# Fitting an antibody to a Nostoc lysozyme inhibitor domain

The target is a C-type lysozyme inhibitor domain-containing protein from an unclassified Nostoc. The site is a patch of strands and adjoining loops, where two tryptophans lie among polar and acidic residues. The binder is an antibody Fv.

Target sequence: MIAHFALPASADSTANLLLNLQCEGGYNVNIWKTKKSSELLYRSASSNGNLSLGKGTSQATEGVRVYKFQNGNYQYWVWDGTLDSQQSGTLEVYKDNSIQQKYACTKR

Starting binder: VH: EVQLQQSGAELVKPGASVKLSCTASGFLIRNSFIHWVKQRPEQGLEWIGRILSVLDSIRYDPKFQGKATITADTSSNSAYLQVSSLTSEDTAVYYCARVDFDISAMAYWGQGTSVTVSS VL: DIQMTQTTSSLSASLGDRVTISCRASQDIDNKLNWYQQKPDGTVKLLIYYTSRLHSGVPSRFSGSGSGTDYSLTISNLEQEDVATYFCQQNYDYPTTFGGGTKLEIK

All structures and binding effects here are computed, not measured, and may be mistaken. Binder residues carry H: or L: for the heavy or light chain, and target residues have no prefix. Numbering runs sequentially along each chain. Each candidate is compared with the parent, the best design up to that point.

## The heavy chain near Tyr94 and Trp79

H:Leu28, in CDR-H1, only grazes the target's Tyr94. Would you expect H:Leu28Ile to help the binder engage?

Result: No, predicted engagement is about the same, and the parent stays. Isoleucine rests against Tyr94 and Asn97, but this extra contact seems to count for little.

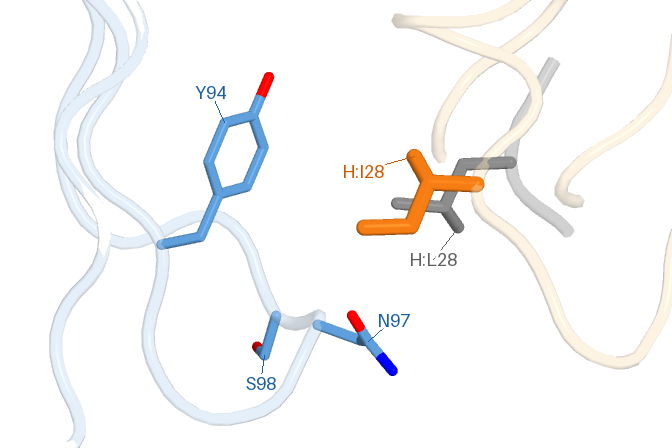
H:Leu28Ile beside Tyr94 and Asn97, with the old side chain gray, the new one orange and target residues blue. The close-ups each come from a single predicted structure, whose polar contacts are dashed; the text goes by what most predictions agree on, which may be fewer bonds.

In CDR-H2, H:Leu55 lies against Val64, Trp79, Gly81 and Gly89, with a backbone hydrogen bond to Ser85. How does H:Leu55Thr change binding?

Result: It sharply erodes predicted binding, and no reliable complex emerges. Glycines leave room for a close approach, and a short, polar threonine probably cannot fill that space as leucine does.

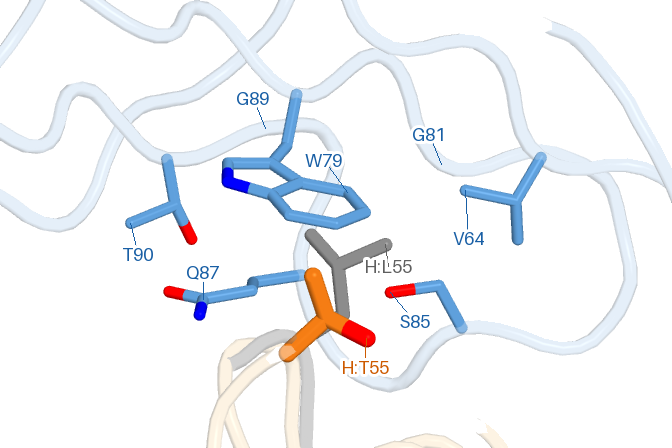
H:Leu55Thr overlaid on the parent's pose, near Val64, Trp79, Gly81 and Gly89.

## Facing Thr61 and Glu62

H:Phe33, in CDR-H1, contacts Thr61, Glu62 and Val64, while L:Tyr94, in CDR-L3, leans on Glu62 and hydrogen-bonds to it. Is a candidate with H:Phe33Tyr and L:Tyr94Trp a poorer binder than the parent?

Result: Yes, it is predicted to be far poorer, with no dependable placement on the target. Both residues grow and may crowd Glu62, though either could be responsible.

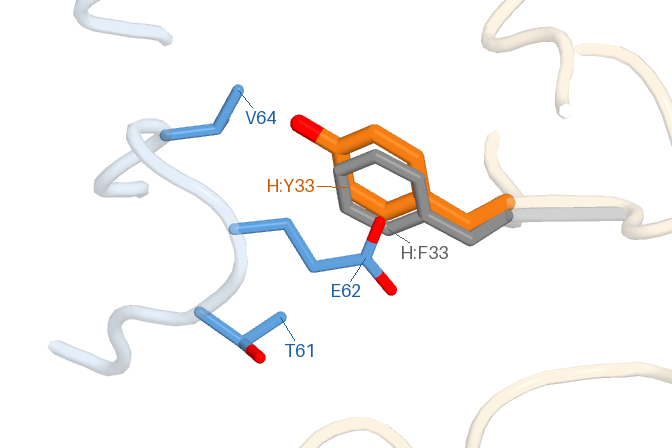
H:Phe33Tyr overlaid on the parent's pose, with Thr61, Glu62 and Val64.

H:Phe33Leu replaces that same ring over Thr61, Glu62 and Val64 with a smaller hydrophobic group. Does the binder attach better than before?

Result: Yes, it is predicted to attach better and becomes the parent. Leucine keeps only the Glu62 contact, and H:Phe101 loses touch with Val66. Contacts alone do not explain the gain, but the ring may have been a tight fit.

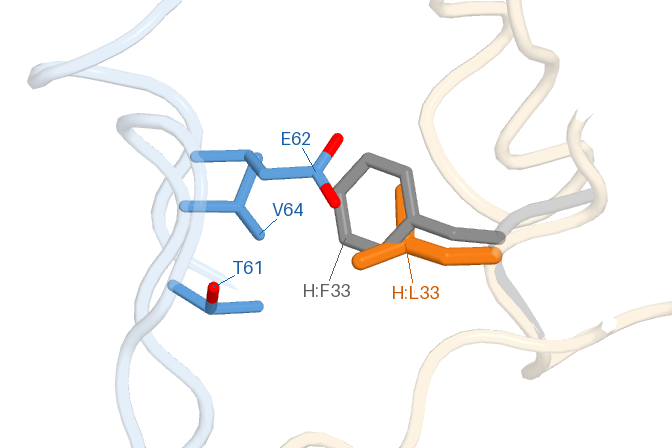
H:Phe33Leu with Thr61, Glu62 and Val64.

## The edges of the site

H:Asp56, in CDR-H2, has no lasting contact with the target. Would you expect H:Asp56Leu to help?

Result: Yes, it should help, by the prediction, and it is carried forward. Leucine settles against Gln86 and Gln87, and its backbone hydrogen-bonds to that of Gln86. Nearby, H:Leu55 gains Gly81 packing and a backbone bond with Gln87, while H:Ser57 meets Ser85. Shedding a negative charge near the loop that carries Asp84 may also contribute.

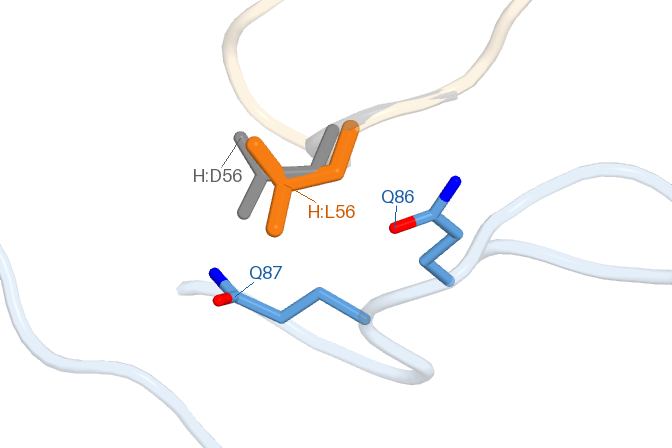
H:Asp56Leu beside Gln86 and Gln87.

In this parent, H:Arg30 of CDR-H1 rests on Ile99, close to the similarly charged Lys102. What does H:Arg30Ser do to binding?

Result: It leaves predicted binding about as is, so arginine stays. Serine makes no stable contact, and H:Leu55 slips off Val64. Lost packing and relieved repulsion may cancel out.

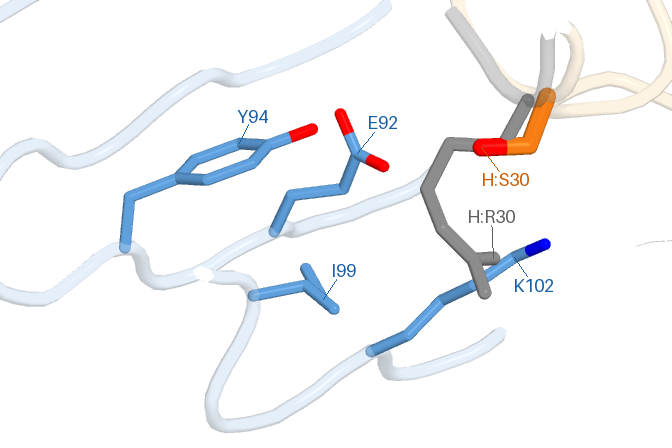
H:Arg30Ser with Glu92, Tyr94, Ile99 and Lys102.

## Around the Glu62 loop

Neither L:Tyr92 nor L:Asp93, both in CDR-L3, touches the target consistently. Does combining L:Tyr92Phe with L:Asp93Pro give a poorer binder?

Result: No, it is a better predicted binder and the new parent. Phenylalanine reaches Glu62, while proline stays clear of the target. H:Leu33 loses its packing on Glu62, H:Arg50 its salt bridge there, and H:Leu55 its Val64 contact. Proline may stiffen the loop and it removes an acid near Glu62, but neither substitution can be credited alone.

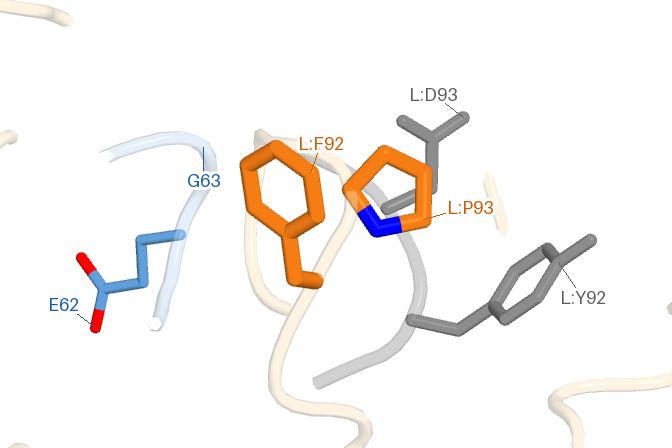
L:Tyr92Phe and L:Asp93Pro near Glu62 and Gly63.

H:Leu33 now only brushes Thr61 and Glu62. Can you say whether the binder attaches better after H:Leu33Thr?

Result: It is predicted to attach far less well, and its position on the target becomes uncertain. So light a contact hardly explains this. Phenylalanine and leucine both work here, so hydrophobic bulk may support the surrounding binder loops.

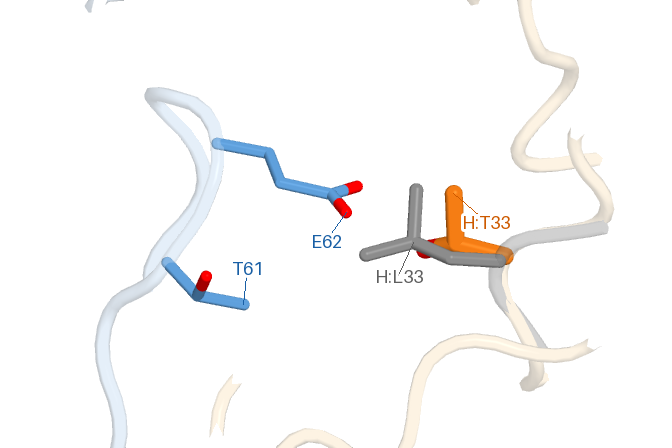
H:Leu33Thr beside Thr61 and Glu62.

L:Asn91, in CDR-L3, also skims Thr61 and Glu62. Would you expect L:Asn91Asp to help engagement?

Result: No, it should hinder engagement greatly, according to the prediction. Aspartate has nearly the same shape but puts a negative charge beside Glu62, making repulsion the likely cause. H:Arg50 regains its Glu62 salt bridge and H:Leu55 its Val64 contact, but packing is lost between H:Arg59 and Asp84 and between H:Phe101 and Val64.

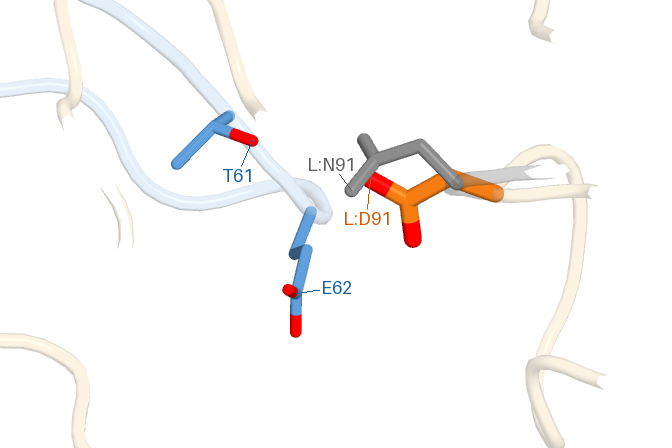
L:Asn91Asp beside Thr61 and Glu62.

## CDR-H2 along Trp79 and the Gln87 loop

H:Leu55 now covers Trp79, Gly81 and Gly89, its backbone bonded to that of Gln87. How does H:Leu55Ile change binding?

Result: It erodes predicted binding severely. Isoleucine touches Val64 and Trp79 but leaves the glycines. Although H:Ser57 gains a hydrogen bond to Asp84, the backbone bonds to Gln86 and Gln87 disappear, as does H:Leu56's packing on Gln87. Like threonine, isoleucine branches next to the backbone, which may keep the two loops from meeting closely.

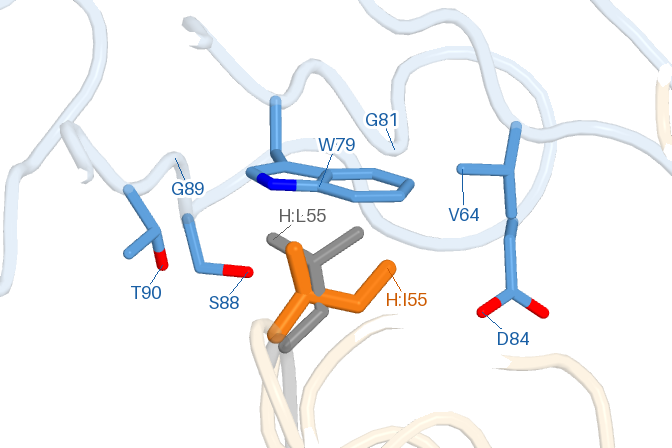
H:Leu55Ile among Val64, Trp79, Gly81, Asp84 and Gly89.

H:Val54 sits against Trp79, Thr90 and Glu92, with backbone hydrogen bonds to Gln87 and Thr90. Is the H:Val54Arg candidate a poorer binder?

Result: Yes, far poorer in the prediction, with no trustworthy binding arrangement. Arginine could in principle pair with Glu92, but it is probably too long for this spot, and Lys102 is nearby.

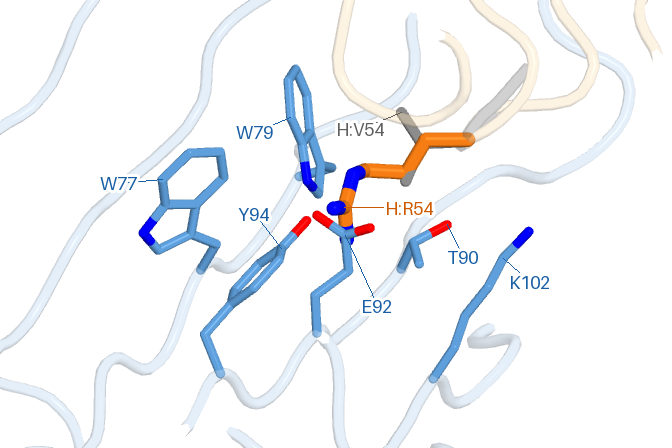
H:Val54Arg overlaid on the parent's pose, near Trp79, Thr90, Glu92 and Lys102.

H:Val54Phe offers an aromatic ring to the same Trp79, Thr90 and Glu92. Does the binder attach better?

Result: No, it is predicted to attach much less well, and the complex is again uncertain. Since a charged and a hydrophobic replacement both fare badly, size is the likely limit.

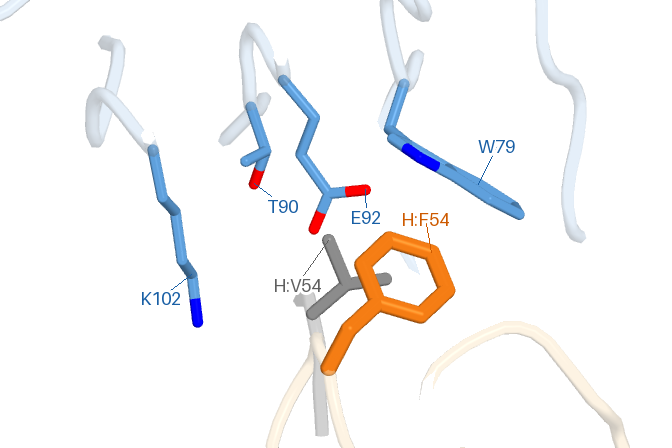
H:Val54Phe with Trp79, Thr90, Glu92 and Lys102.

H:Ser53 makes only glancing contact with Lys102. Would you expect H:Ser53Leu to help?

Result: No, modelled engagement seems unaffected, and serine stays. H:Leu33 recovers its Glu62 contact, but the new leucine finds no regular partner, which probably explains the tolerance.

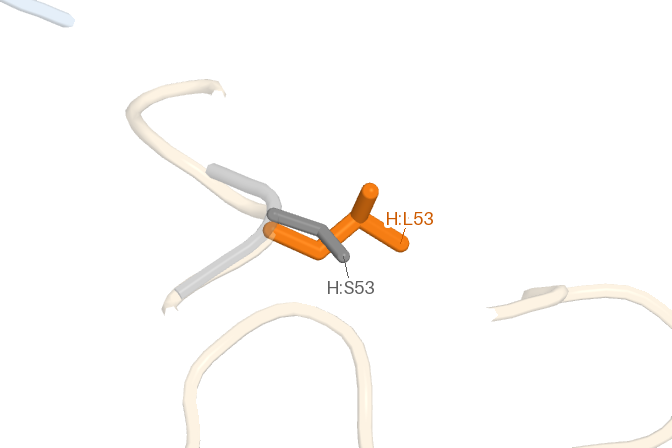
H:Ser53Leu, with no target residue close enough to draw.

H:Val54 lies on Trp79, Thr90 and Glu92, and H:Ser57 touches Ser85. How do H:Val54Pro and H:Ser57Arg together change binding?

Result: They greatly weaken predicted binding, leaving no convincing pose. Proline lacks a backbone NH and could disturb the loop's hydrogen bonds, while arginine could crowd Ser85. Their effects cannot be separated.

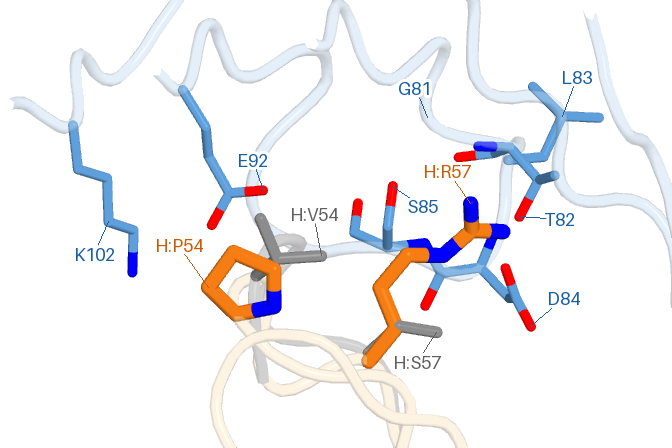
H:Val54Pro and H:Ser57Arg overlaid on the parent's pose, near Asp84, Ser85 and Glu92.

H:Leu56 rests on Gln86 and Gln87 and shares a backbone bond with Gln86. Does H:Leu56Lys make a poorer binder?

Result: No, an equivalent one by prediction, so leucine stays. Lysine keeps only the Gln87 packing. The earlier gain here may therefore owe more to replacing aspartate with a longer, non-acidic side chain than to the Gln86 contacts.

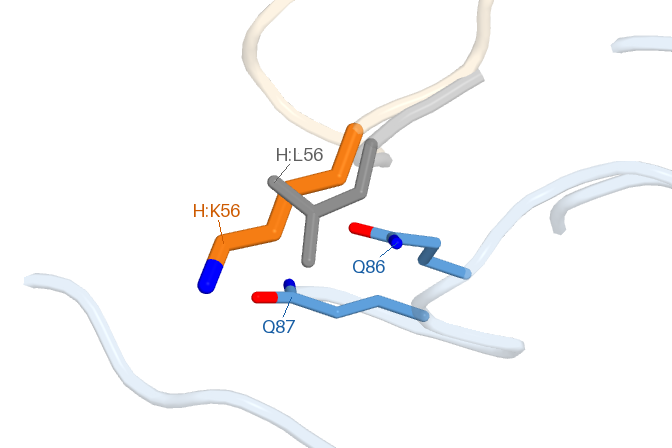
H:Leu56Lys beside Gln86 and Gln87.

## From the tryptophans across to Glu62

H:Asn31, in CDR-H1, lies on Trp77 and Trp79 and hydrogen-bonds to the target's Tyr94. L:Tyr94 touches and hydrogen-bonds to Glu62. Does the binder attach better with H:Asn31Ile and L:Tyr94Lys?

Result: No, predicted attachment is far worse. Isoleucine keeps both tryptophans but cannot make the hydrogen bond, and lysine fails to engage Glu62 despite its opposite charge. L:Phe92 also leaves Glu62, though H:Arg50 pairs with it again. Either lost hydrogen bond could matter.

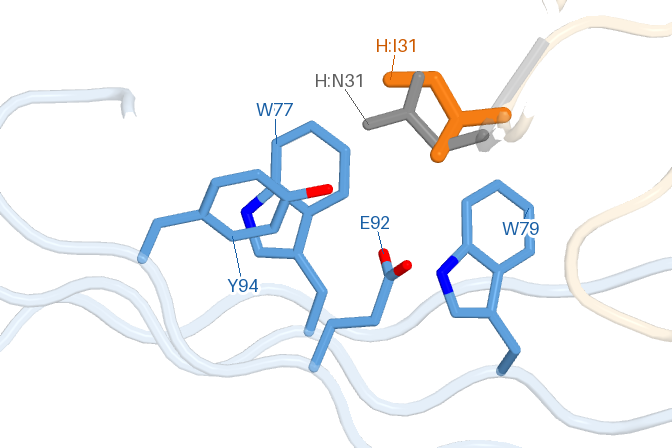
H:Asn31Ile with Trp77, Trp79, Glu92 and Tyr94.

H:Leu33 lightly touches Thr61 and Glu62, and L:Phe92 rests on Glu62. Would you expect H:Leu33Lys with L:Phe92Trp to help?

Result: No, the pair is predicted to hinder engagement badly. Lysine forms a salt bridge with Glu62, bonds to the backbone of Thr61 and Glu62, and packs against both and Val64. Tryptophan covers Glu62 and Gly63, and H:Leu55 regains Val64. However, H:His35 loses its Glu62 hydrogen bond, H:Leu52 leaves Trp79, and H:Val54 loses its Gln87 bond. The new contacts seem to displace more valuable ones, with neither substitution singled out.

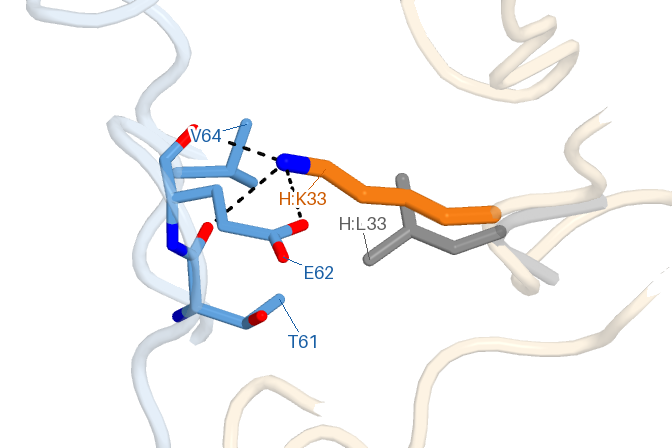
H:Leu33Lys with Thr61, Glu62 and Val64.

H:Leu52, in CDR-H2, presses on Val64 and Trp79. What does H:Leu52Pro do to binding?

Result: It erodes predicted binding heavily, and no credible complex is found. Proline probably both uncovers this hydrophobic patch and bends the loop.

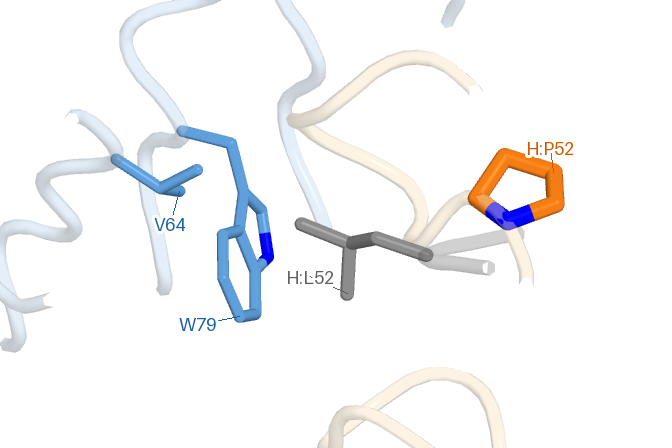
H:Leu52Pro overlaid on the parent's pose, with Val64 and Trp79.

## What this target wants

The best design carries H:Phe33Leu, H:Asp56Leu, L:Tyr92Phe and L:Asp93Pro. It is predicted to bind far better than the start, with a confidently modelled interface.

Final binder: VH: EVQLQQSGAELVKPGASVKLSCTASGFLIRNSLIHWVKQRPEQGLEWIGRILSVLLSIRYDPKFQGKATITADTSSNSAYLQVSSLTSEDTAVYYCARVDFDISAMAYWGQGTSVTVSS VL: DIQMTQTTSSLSASLGDRVTISCRASQDIDNKLNWYQQKPDGTVKLLIYYTSRLHSGVPSRFSGSGSGTDYSLTISNLEQEDVATYFCQQNFPYPTTFGGGTKLEIK

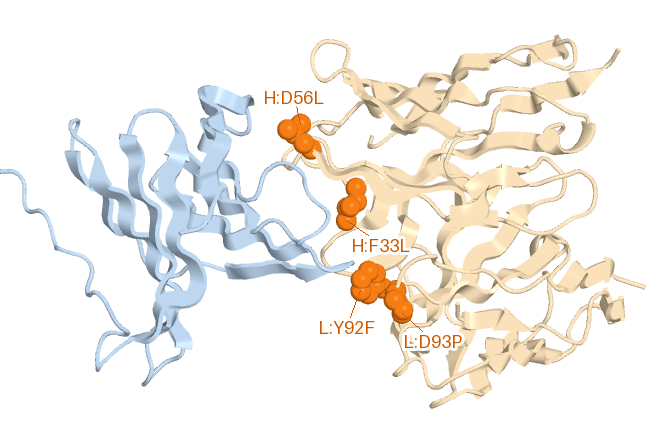
The final complex, with the target pale blue, the binder pale orange and side chains that differ from the start as orange spheres.

The predictions favor closely fitted aliphatic side chains around Trp79: leucine at H:52, valine at H:54 and leucine at H:55, with backbone bonds to Gln87 and Thr90. H:Asn31 spans the tryptophans and bonds to Tyr94. H:Phe101 covers Gln59 through Thr61, Val64 and Trp79, though it was never varied.

At Glu62, they favor neutral partners: hydrogen bonds from H:His35 and L:Tyr94, leucine at H:33, and the L:Phe92 and L:Pro93 pair. Asp84 takes salt bridges from H:Arg50 and H:Arg59, both also left unchanged. At H:56, leucine or lysine is preferred to aspartate, while H:28, H:30 and H:53 each tolerate the replacement tried.

The predictions argue against bulk at H:54, branching next to the backbone at H:55, proline at H:52, threonine at H:33 and an acid at L:91. They also caution against adding contacts at the expense of the snug fit of CDR-H2.